# Side-chain swaps at the interface between a nanobody and a peptidyl-prolyl isomerase

The surface that the binder covers on its target, a peptidyl-prolyl cis-trans isomerase from a Gammaproteobacteria bacterium, is built mainly from strands and loops. It mixes aromatic and aliphatic side chains with polar and charged ones. The binder is a nanobody (VHH) of 126 residues, which meets this surface with its three binding loops, CDR1, CDR2 and CDR3, and with parts of its framework.

Target sequence: MECSVKIKKDCIVAIHFTLSNTDGEKLDTTEGGEASNYMHGVGNLLPVVESALEGKQAGDKVQITVQPEDGFGETKPELTRMIPPSTFEGVRNLQPGMRLDAKDPDGHVQPIIIEAITKDGIIINGNHPLAGQVLKFDISVESVREATEEEIAHGHIH

Starting binder sequence: DVQLVESGGGLVQAGGSLRLSCAASGFPIFMVDMYWGRQAPGKGREWVSGIWLTSRYIAYASSVKGRFTISRDNAKNTLYLQMNNLKPEDTALYYCVKGPDGAKYPPSFDDPDLYWGQGTQVTVSS

Folding the sequences together gives this model.
């Protein structure tokens, strides 16, 4: 049995994870694929996730619930608006989920997502898709190693 | 150091296909929003596609929806854009774009916290 390296600053860590919301809806996962690599202690992950992984080793599992203030923030209601259909006149086959540019109230062009198309207008959403969500991370540590001097110097994994 | 290296551009006939790649370093792409942008000759920049931190949230500009597919390989730290049924109006310099760390709102083109790659030229002949 090999002595396991424990996660600390400047370790290269391979993880499997599943990200879900509080309703149990799976939002992303490494299941069925390769583990994802990151360098620990250098801001590669959300701070609360990184903290939960500190001191863990290969084979360990971690479950973390992340509140919006530690994740992608709260929704801002003013970023969800109903606008006239004429705003996107000329856009063929407008559908929910499309990403388009729209002017905000201050005249700045902002990327938005079409949330819904209704008889009264088009509902657009300028919030991050994960804004306002409580997120659950289920993480398995697959491997841990110390980064090389070159990896540390360049900030990337070889 | 953040680095984005685009490749896969070139000259292609209308109706053809190209696959763009963007090799990222200095950050893991599974923790940030990533985008493709483009700039046609004599025109401003436009967003082409975005893939949010989770691959579940993907968006396309209406002009490319159904023809282009954004994807990423988190293990290889690489973003892709598969472009099918190319048209002359798709001719542009295509950029890989890293979104701001911890972004809570989609950025505008002028957001100083965006990191733009050097771009790869796609030219579609009729």
């Amino acid at each position: 049995m090999e002595c396991s390296v424990k996660i600390k600053k400047d370790c290269i860590v391979a993880i499997h994870f599943t990200l879900s919301n509080t309703d149990g809806e799976k939002l992303d996962t490494t299941e069925g694929g390769e583990a994802s690599n990151y360098m620990h202690g250098v801001g590669n992950l959300l701070p609360v996730v990184e903290s939960a992984l500190e001191g863990k080793q290969a084979g360990d599992k971690v479950q973390i619930t992340v509140q919006p203030e530690d994740g992608f923030g709260e929704t801002k209601p003013e970023l969800t608006r109903m606008i006239p259909p004429s705003t996107f006149e000329g856009v063929r086959n407008l559908q929910p989920g499309m990403r388009l540019d729209a002017k905000d109230p201050d005249g700045h062009v902002q990327p938005i997502i079409i949330e819904a198309i209704t008889k009264d207008g088009i509902i657009i959403n300028g919030n991050h898709p994960l804004a306002g969500q409580v997120l659950k991370f289920d993480i398995s540590v697959e491997s841990v190693r110390e980064a090389t001097e070159e990896e540390i110097a360049h900030g990337h994994i070889h | 150091d953040v680095q984005l290296v685009e490749s896969g551009g070139g000259l292609v006939q209308a109706g053809g296909s190209l696959r763009l790649s963007c090799a990222a370093s200095g950050f893991p792409i599974f923790m940030v929003d990533m985008y493709w942008g483009r700039q046609a000759p004599g025109k401003g920049r436009e967003w082409v596609s975005g893939i949010w931190l989770t691959s579940r949230y993907i968006a396309y500009a209406s002009s490319v929806k159904g023809r282009f597919t954004i994807s990423r390989d988190n293990a290889k730290n690489t973003l892709y854009l598969q472009m099918n049924n190319l048209k002359p109006e798709d001719t542009a310099l295509y950029y890989c774009v890293k979104g701001p760390d911890g972004a809570k709102y989609p950025p505008s083109f002028d957001d100083p916290d965006l990191y733009w790659g050097q771009g790869t030229q796609v030219t579609v002949s009729s």

All structures and binding outcomes described here are computed, not measured. Residues are numbered sequentially along each chain, without an antibody numbering scheme. Each step applies one or more swaps to the working design, meaning the best design so far, and is judged against it.

## CDR1 and CDR3 against the target's strands

Step 1. The F30Y + P107K form of the binder is predicted to grip the target far less tightly. In the starting design, binder F30 in CDR1 rests against target F17, S36 and L45, while binder P107 in CDR3 only grazes target R99 and P111. The variant cannot be placed reliably on the target, so its contacts are unknown. The added hydroxyl may fit poorly, or replacing a rigid proline with a flexible, charged lysine may unsettle CDR3. The two effects cannot be separated, and neither swap is kept.

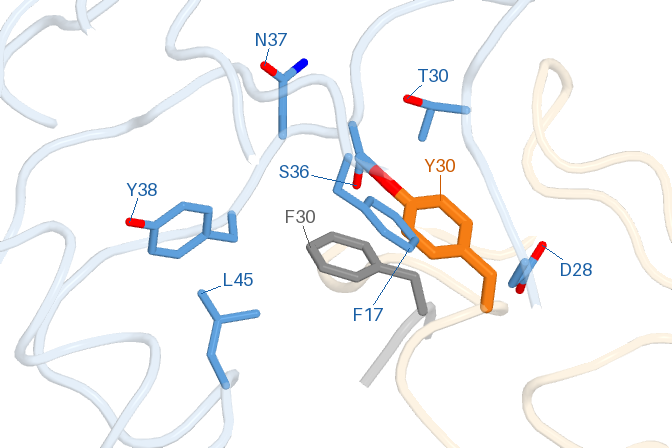
The F30Y site, with the old side chain in gray, the new one in orange and target residues, including F17, S36 and L45, in blue. Each close-up shows one of several predicted models, with close polar atoms joined by dashes; the text goes by what most predictions agree on, which may be fewer bonds.

Step 2. After F30D, the predicted affinity for the target is lower. The swap removes the ring that lies against target F17, S36 and L45, and no dependable binding geometry emerges. Aspartate is probably too short to replace that packing, and its charge may be unwelcome near target D28. The starting sequence remains the working design.

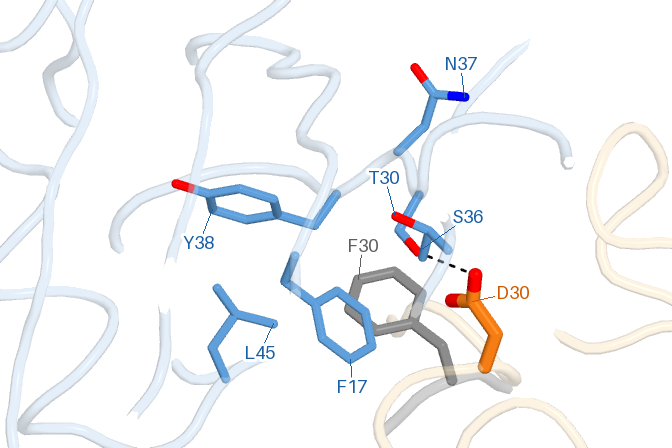
F30D beside target F17, S36, Y38 and L45.

Step 3. Once M31F is introduced, the nanobody becomes a tighter binder in the model. Binder M31 touches target L45, whereas F31 also reaches target L46 and F137. A broad, rigid ring plausibly fills this hydrophobic patch better than a flexible methionine. Elsewhere, binder G26 gains a backbone hydrogen bond with target G155 and binder W47 meets target L100 and D101, while binder Y105 loses its hydrogen bond to target K76. M31F is carried forward.

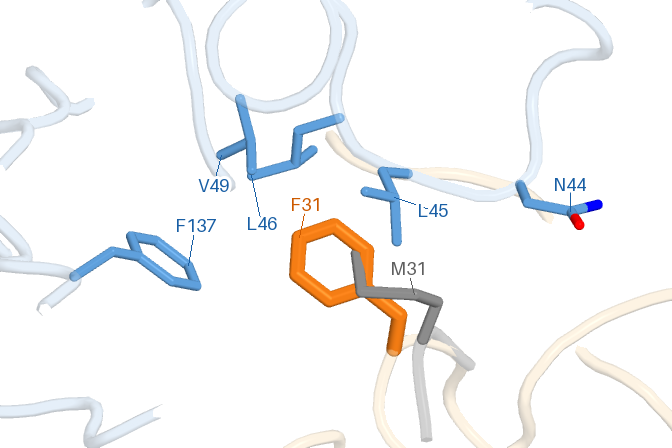
M31F among target L45, L46, V49 and F137.

Step 4. The swap is D110W, and computed affinity for the target improves. Binder D110 in CDR3 has no stable partner on the target. The tryptophan lies against target H108 and Q110 and hydrogen-bonds to the backbone of target V109. Indole offers both a wide face and an NH donor, which appears to suit this strand. Binder W47 loses its contacts with target L100 and D101, as does binder T54 with target L27. D110W joins the working design.

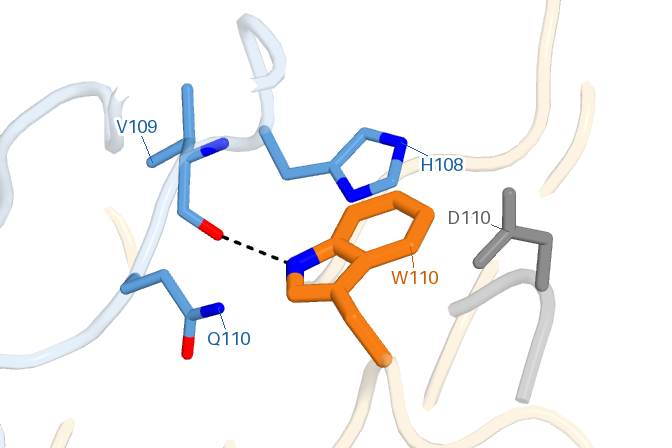
D110W with target H108, V109 and Q110, the previous binder superimposed on the new pose.

## CDR2 and CDR1 around target D28 and F17

Step 5. S55I brings essentially no change in predicted binding. Neither serine nor isoleucine at this CDR2 position holds a lasting contact with the target, so the added hydrophobic surface seems to go unused. Binder S25 gains a hydrogen bond to target H156 and binder Y105 touches target K76, without evident benefit. The working design keeps S55.

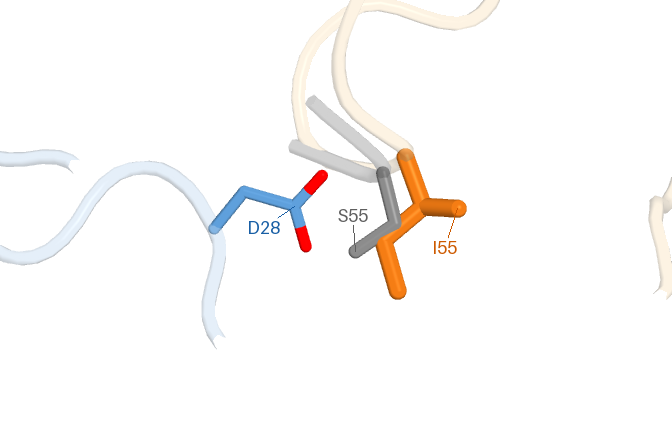
S55I shown with target D28.

Step 6. The F30R form of the binder is predicted to grip the target more tightly. Arginine retains the packing against target F17 and gives up that against L45. It also forms a salt bridge with target D28 and hydrogen bonds to target S36 and the backbone of T29. Its aliphatic stem likely stands in for the ring while its positive tip engages the polar rim, a reading consistent with the poor showing of the short, negative aspartate.

Next to it, binder F31 shifts onto target F17 and away from L46 and F137. Binder T54 and R56 gain packing against target L27 and E25, respectively. F30R is carried forward.

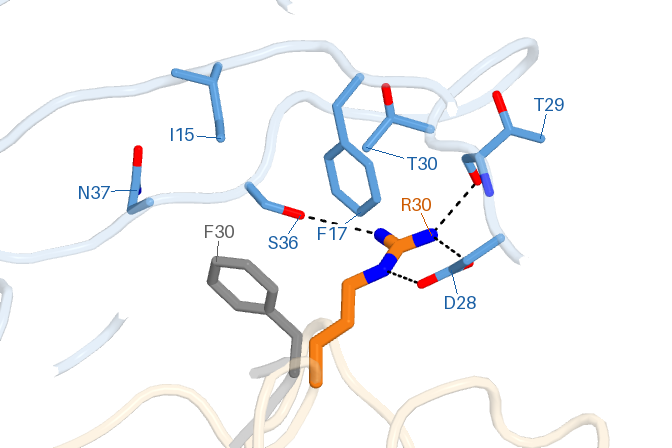
F30R with target F17, D28, T29 and S36.

Step 7. After F31E, the modelled affinity for the target is far lower. In the working design, binder F31 sits against target F17, S36 and L45, and the glutamate variant has no trustworthy placement. Burying a carboxylate in this largely nonpolar patch would strip it of water with little compensation, a cost that neither methionine nor phenylalanine incurs. F31 stays.

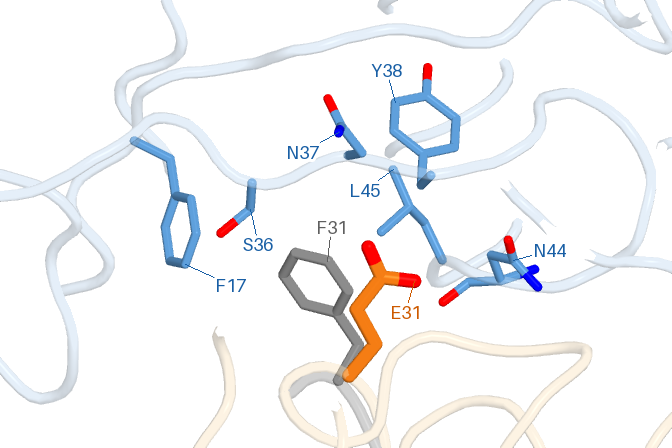
F31E near target F17, S36 and L45, the variant overlaid on the earlier design's pose.

## Contacts with the target's loops

Step 8. Once G26A is introduced, the binder is expected to be neither tighter nor weaker. Alanine preserves the backbone hydrogen bond with target G155, leans on that residue and adds a hydrogen bond from its own backbone to target N44. The methyl group is apparently accommodated, but the extra contacts yield no clear gain, and the swap is not adopted.

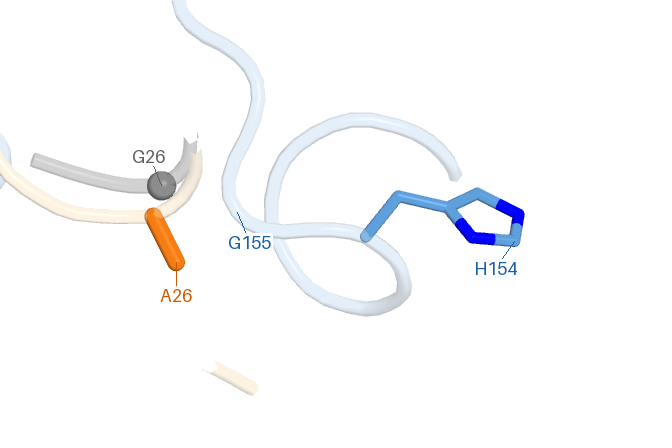
G26A beside target H154 and G155.

Step 9. With Y57R, predicted affinity for the target worsens sharply. Binder Y57 in CDR2 lies against target R99 and P129, and the variant settles into no reliable pose. A likely explanation is that the swap removes a flat ring from the proline and brings a positive charge close to the target's own arginine. The working design retains Y57.

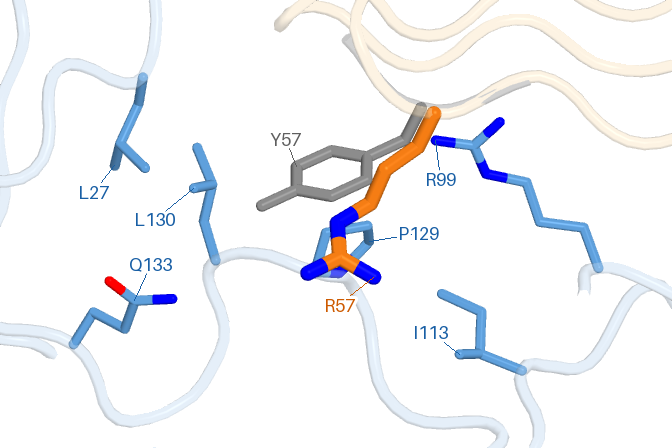
Y57R with target R99, P129 and L130.

Step 10. D101L + P106Q gives a better binder in the prediction. Both swaps are in CDR3. Binder D101 only brushes target G43, whereas L101 settles against target L45 and L46, matching nonpolar side chains to one another. Binder P106 touches target K76. Its replacement, Q106, hydrogen-bonds to target N127 and to the backbones of E74 and H128, and fits against target N127, H128 and A131. A glutamine amide can both donate and accept hydrogen bonds, which should suit exposed loop backbone.

Binder D33 also gains packing against target H128, binder W52 gains a hydrogen bond to it, and binder P107 meets target F72. Contacts of binder S25 with target H156 and of binder Y105 with target F72 disappear. Neither swap is tested alone, so the gain belongs to the pair, and both are carried forward.

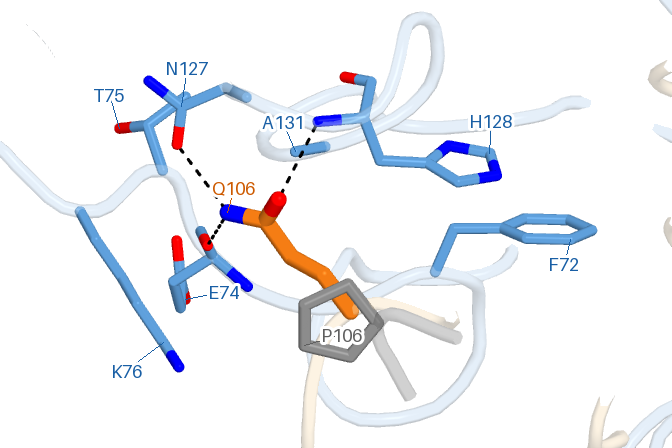
P106Q among target E74, N127, H128 and A131.

## CDR2 along target E25, L27 and L130

Step 11. The R56K form of the binder is predicted to grip the target about as tightly. Binder R56 both lies against target E25 and forms a salt bridge with it. Lysine keeps the salt bridge without the packing, which suggests that the packing contributes little. The working design keeps R56.

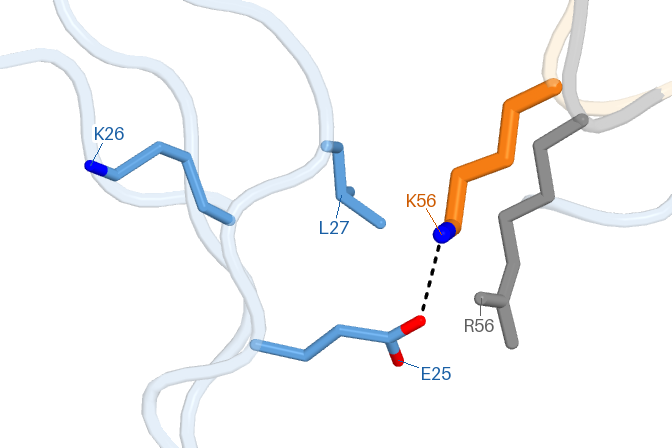
R56K beside target E25, K26 and L27.

Step 12. After L53K, the computed affinity for the target is much lower. Binder L53 rests on target L130, while the lysine lies against target F72 instead. Target H128 also loses its packing with binder D33 and its hydrogen bond with binder W52. A charged group in these hydrophobic surroundings is probably costly in itself and seems to disturb neighbouring contacts too. The swap is discarded.

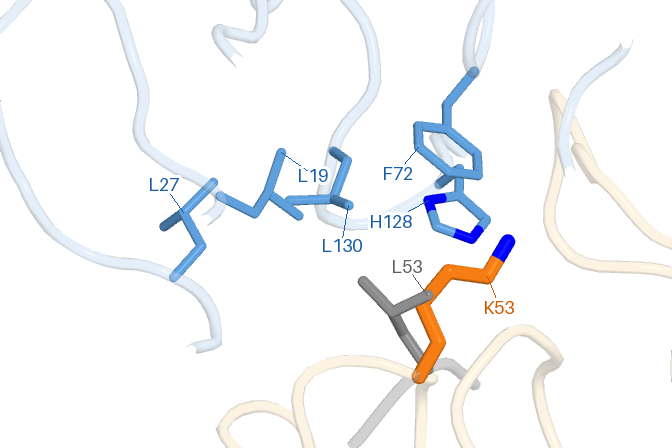
L53K among target L19, F72, H128 and L130.

Step 13. Once Y57F is introduced, the modelled binder becomes neither tighter nor weaker. Phenylalanine maintains the contacts with target R99 and P129 and also touches L130. Taken with Y57R, this suggests that the ring matters and the hydroxyl is dispensable. The working design is unchanged.

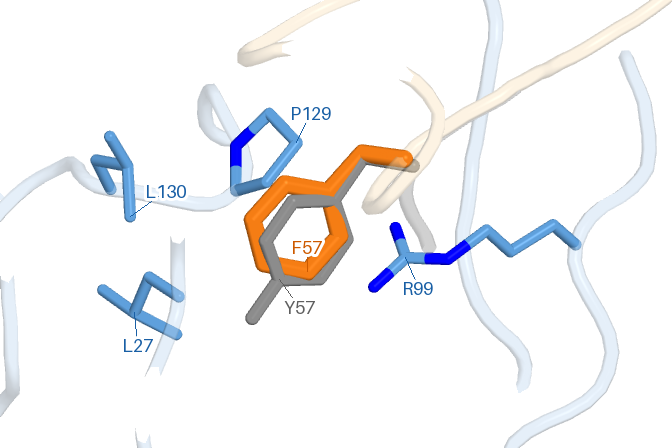
Y57F with target L27, R99, P129 and L130.

## CDR3 and CDR1 near target N44 to P47

Step 14. The swap is G102N, and predicted affinity for the target is maintained. Binder G102 in CDR3 makes only glancing contact with target L46 and P47, and the asparagine is similarly marginal against target G71. Neighbouring binder A103 picks up target D70. Position 102 appears peripheral with either residue, and glycine stays.

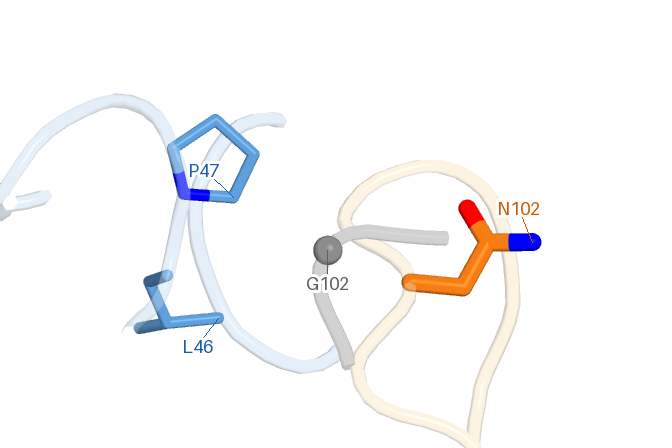
G102N near target L46 and P47.

Step 15. P28I produces no appreciable change in computed binding. Binder P28 in CDR1 lies against target N44, and isoleucine extends this contact to target Y38. Binder S25 also gains packing and a hydrogen bond with target H156. The contacts do not explain why these additions bring no benefit. The swap is not carried forward.

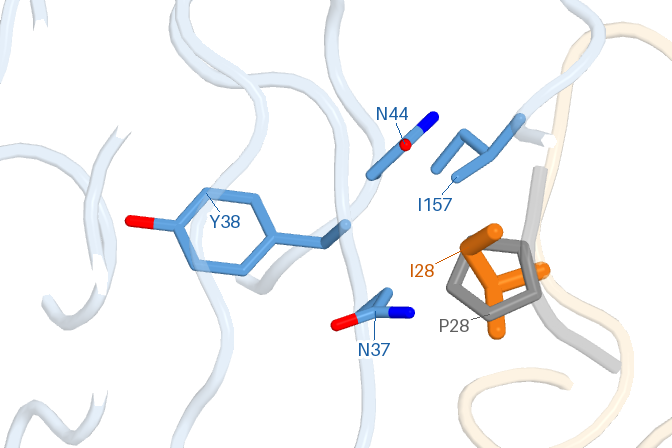
P28I with target N37, Y38, N44 and I157.

## The edges of CDR2 and CDR3

Step 16. The R56L + A103D form of the binder is expected to grip the target about as tightly as the working design. Binder position 56 trades its salt bridge and packing with target E25 for nonpolar contact with target L27. Binder A103 has no persistent partner, whereas D103 touches target P47 and forms a backbone-to-backbone hydrogen bond with target G71. The swaps may each be neutral or may offset one another, and neither is kept.

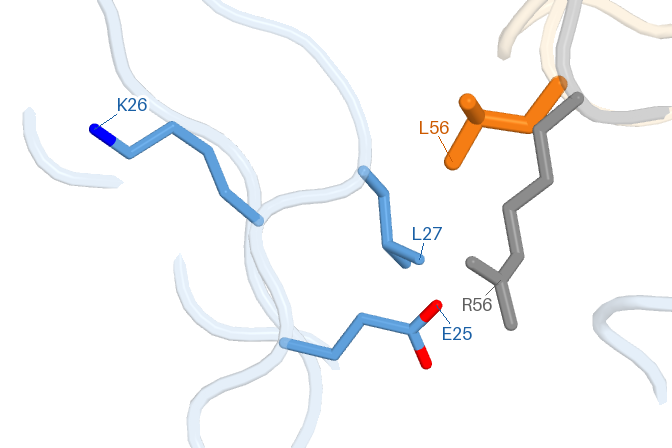
R56L beside target E25, K26 and L27.

Step 17. After L53F, the predicted affinity for the target is about the same. Phenylalanine keeps the leucine's contact with target L130 and also reaches target L19 and F72. Set beside L53K, this implies that the site needs nonpolar character but does not reward extra bulk. The working design retains L53.

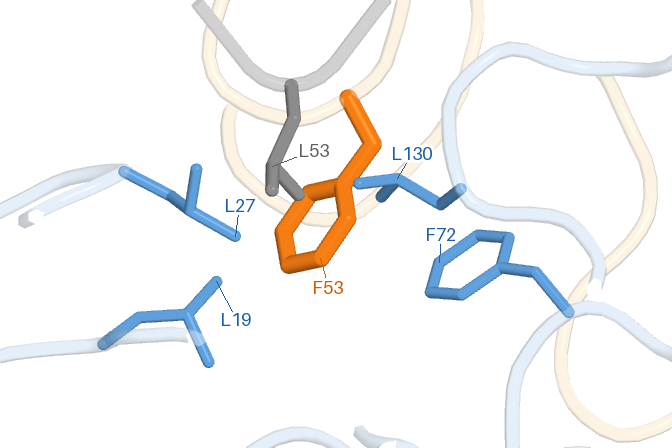
L53F among target L19, L27, F72 and L130.

Step 18. Once T54V is introduced, the binder is neither tighter nor weaker in the model. Valine replaces the threonine hydroxyl with a methyl group, stays against target L27 and adds contact with target L130. Across the interface, binder G26 loses its backbone hydrogen bond with target G155. Either of these similarly shaped side chains seems acceptable, and T54 stays.

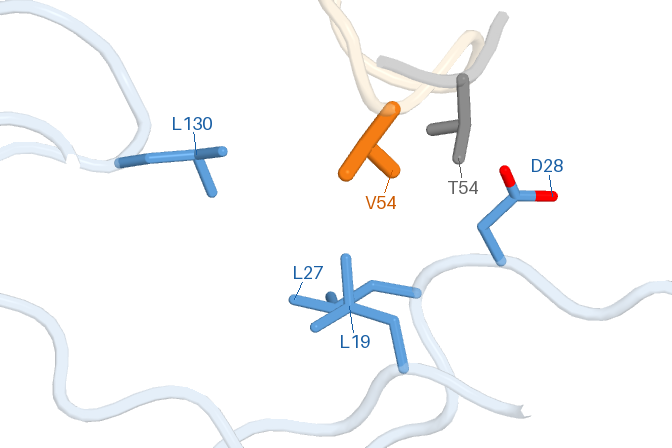
T54V with target L19, L27, D28 and L130.

## The whole interface

The best design overall is the working design established in step 10. It carries F30R + M31F + D101L + P106Q + D110W and is predicted to bind far better than the starting nanobody, with a confidently modelled interface.

Final binder sequence: DVQLVESGGGLVQAGGSLRLSCAASGFPIRFVDMYWGRQAPGKGREWVSGIWLTSRYIAYASSVKGRFTISRDNAKNTLYLQMNNLKPEDTALYYCVKGPLGAKYQPSFWDPDLYWGQGTQVTVSS

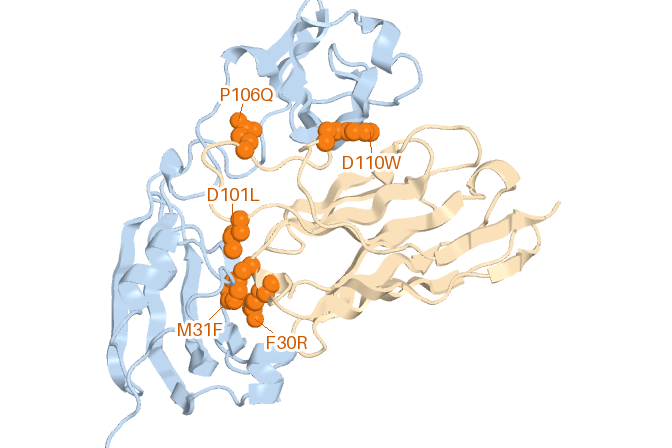
The whole final complex, with the target in pale blue, the binder in pale orange and the side chains that differ from the start as orange spheres.

In CDR1, the predictions favor arginine at binder position 30, where it can lie against target F17 while pairing with target D28, and an aromatic ring at position 31 against target F17 and L45. In CDR3, they favor tryptophan at position 110 along target H108 and V109. They also favor, as a pair, leucine at binder position 101 against target L45 and L46 and glutamine at binder position 106 bonded to the loops around target E74 and H128.

In CDR2, the predictions favor keeping a hydrophobic residue, leucine or phenylalanine, at position 53 against target L130, and tyrosine or phenylalanine at position 57 against target R99 and P129. Binder D33 and W52 engage target H128 in the model, although no swap tests them. Binder positions 26, 28, 54, 55, 56, 102 and 103 tolerate the swaps tried without a clear gain, even where contacts are added.

The changes to avoid, according to the predictions, are an acid at binder position 30 or 31, a positive charge at position 53 or 57, and the combination F30Y + P107K. The modelled interface favors charge where an opposite charge is within reach, and nonpolar side chains over the target's hydrophobic patches.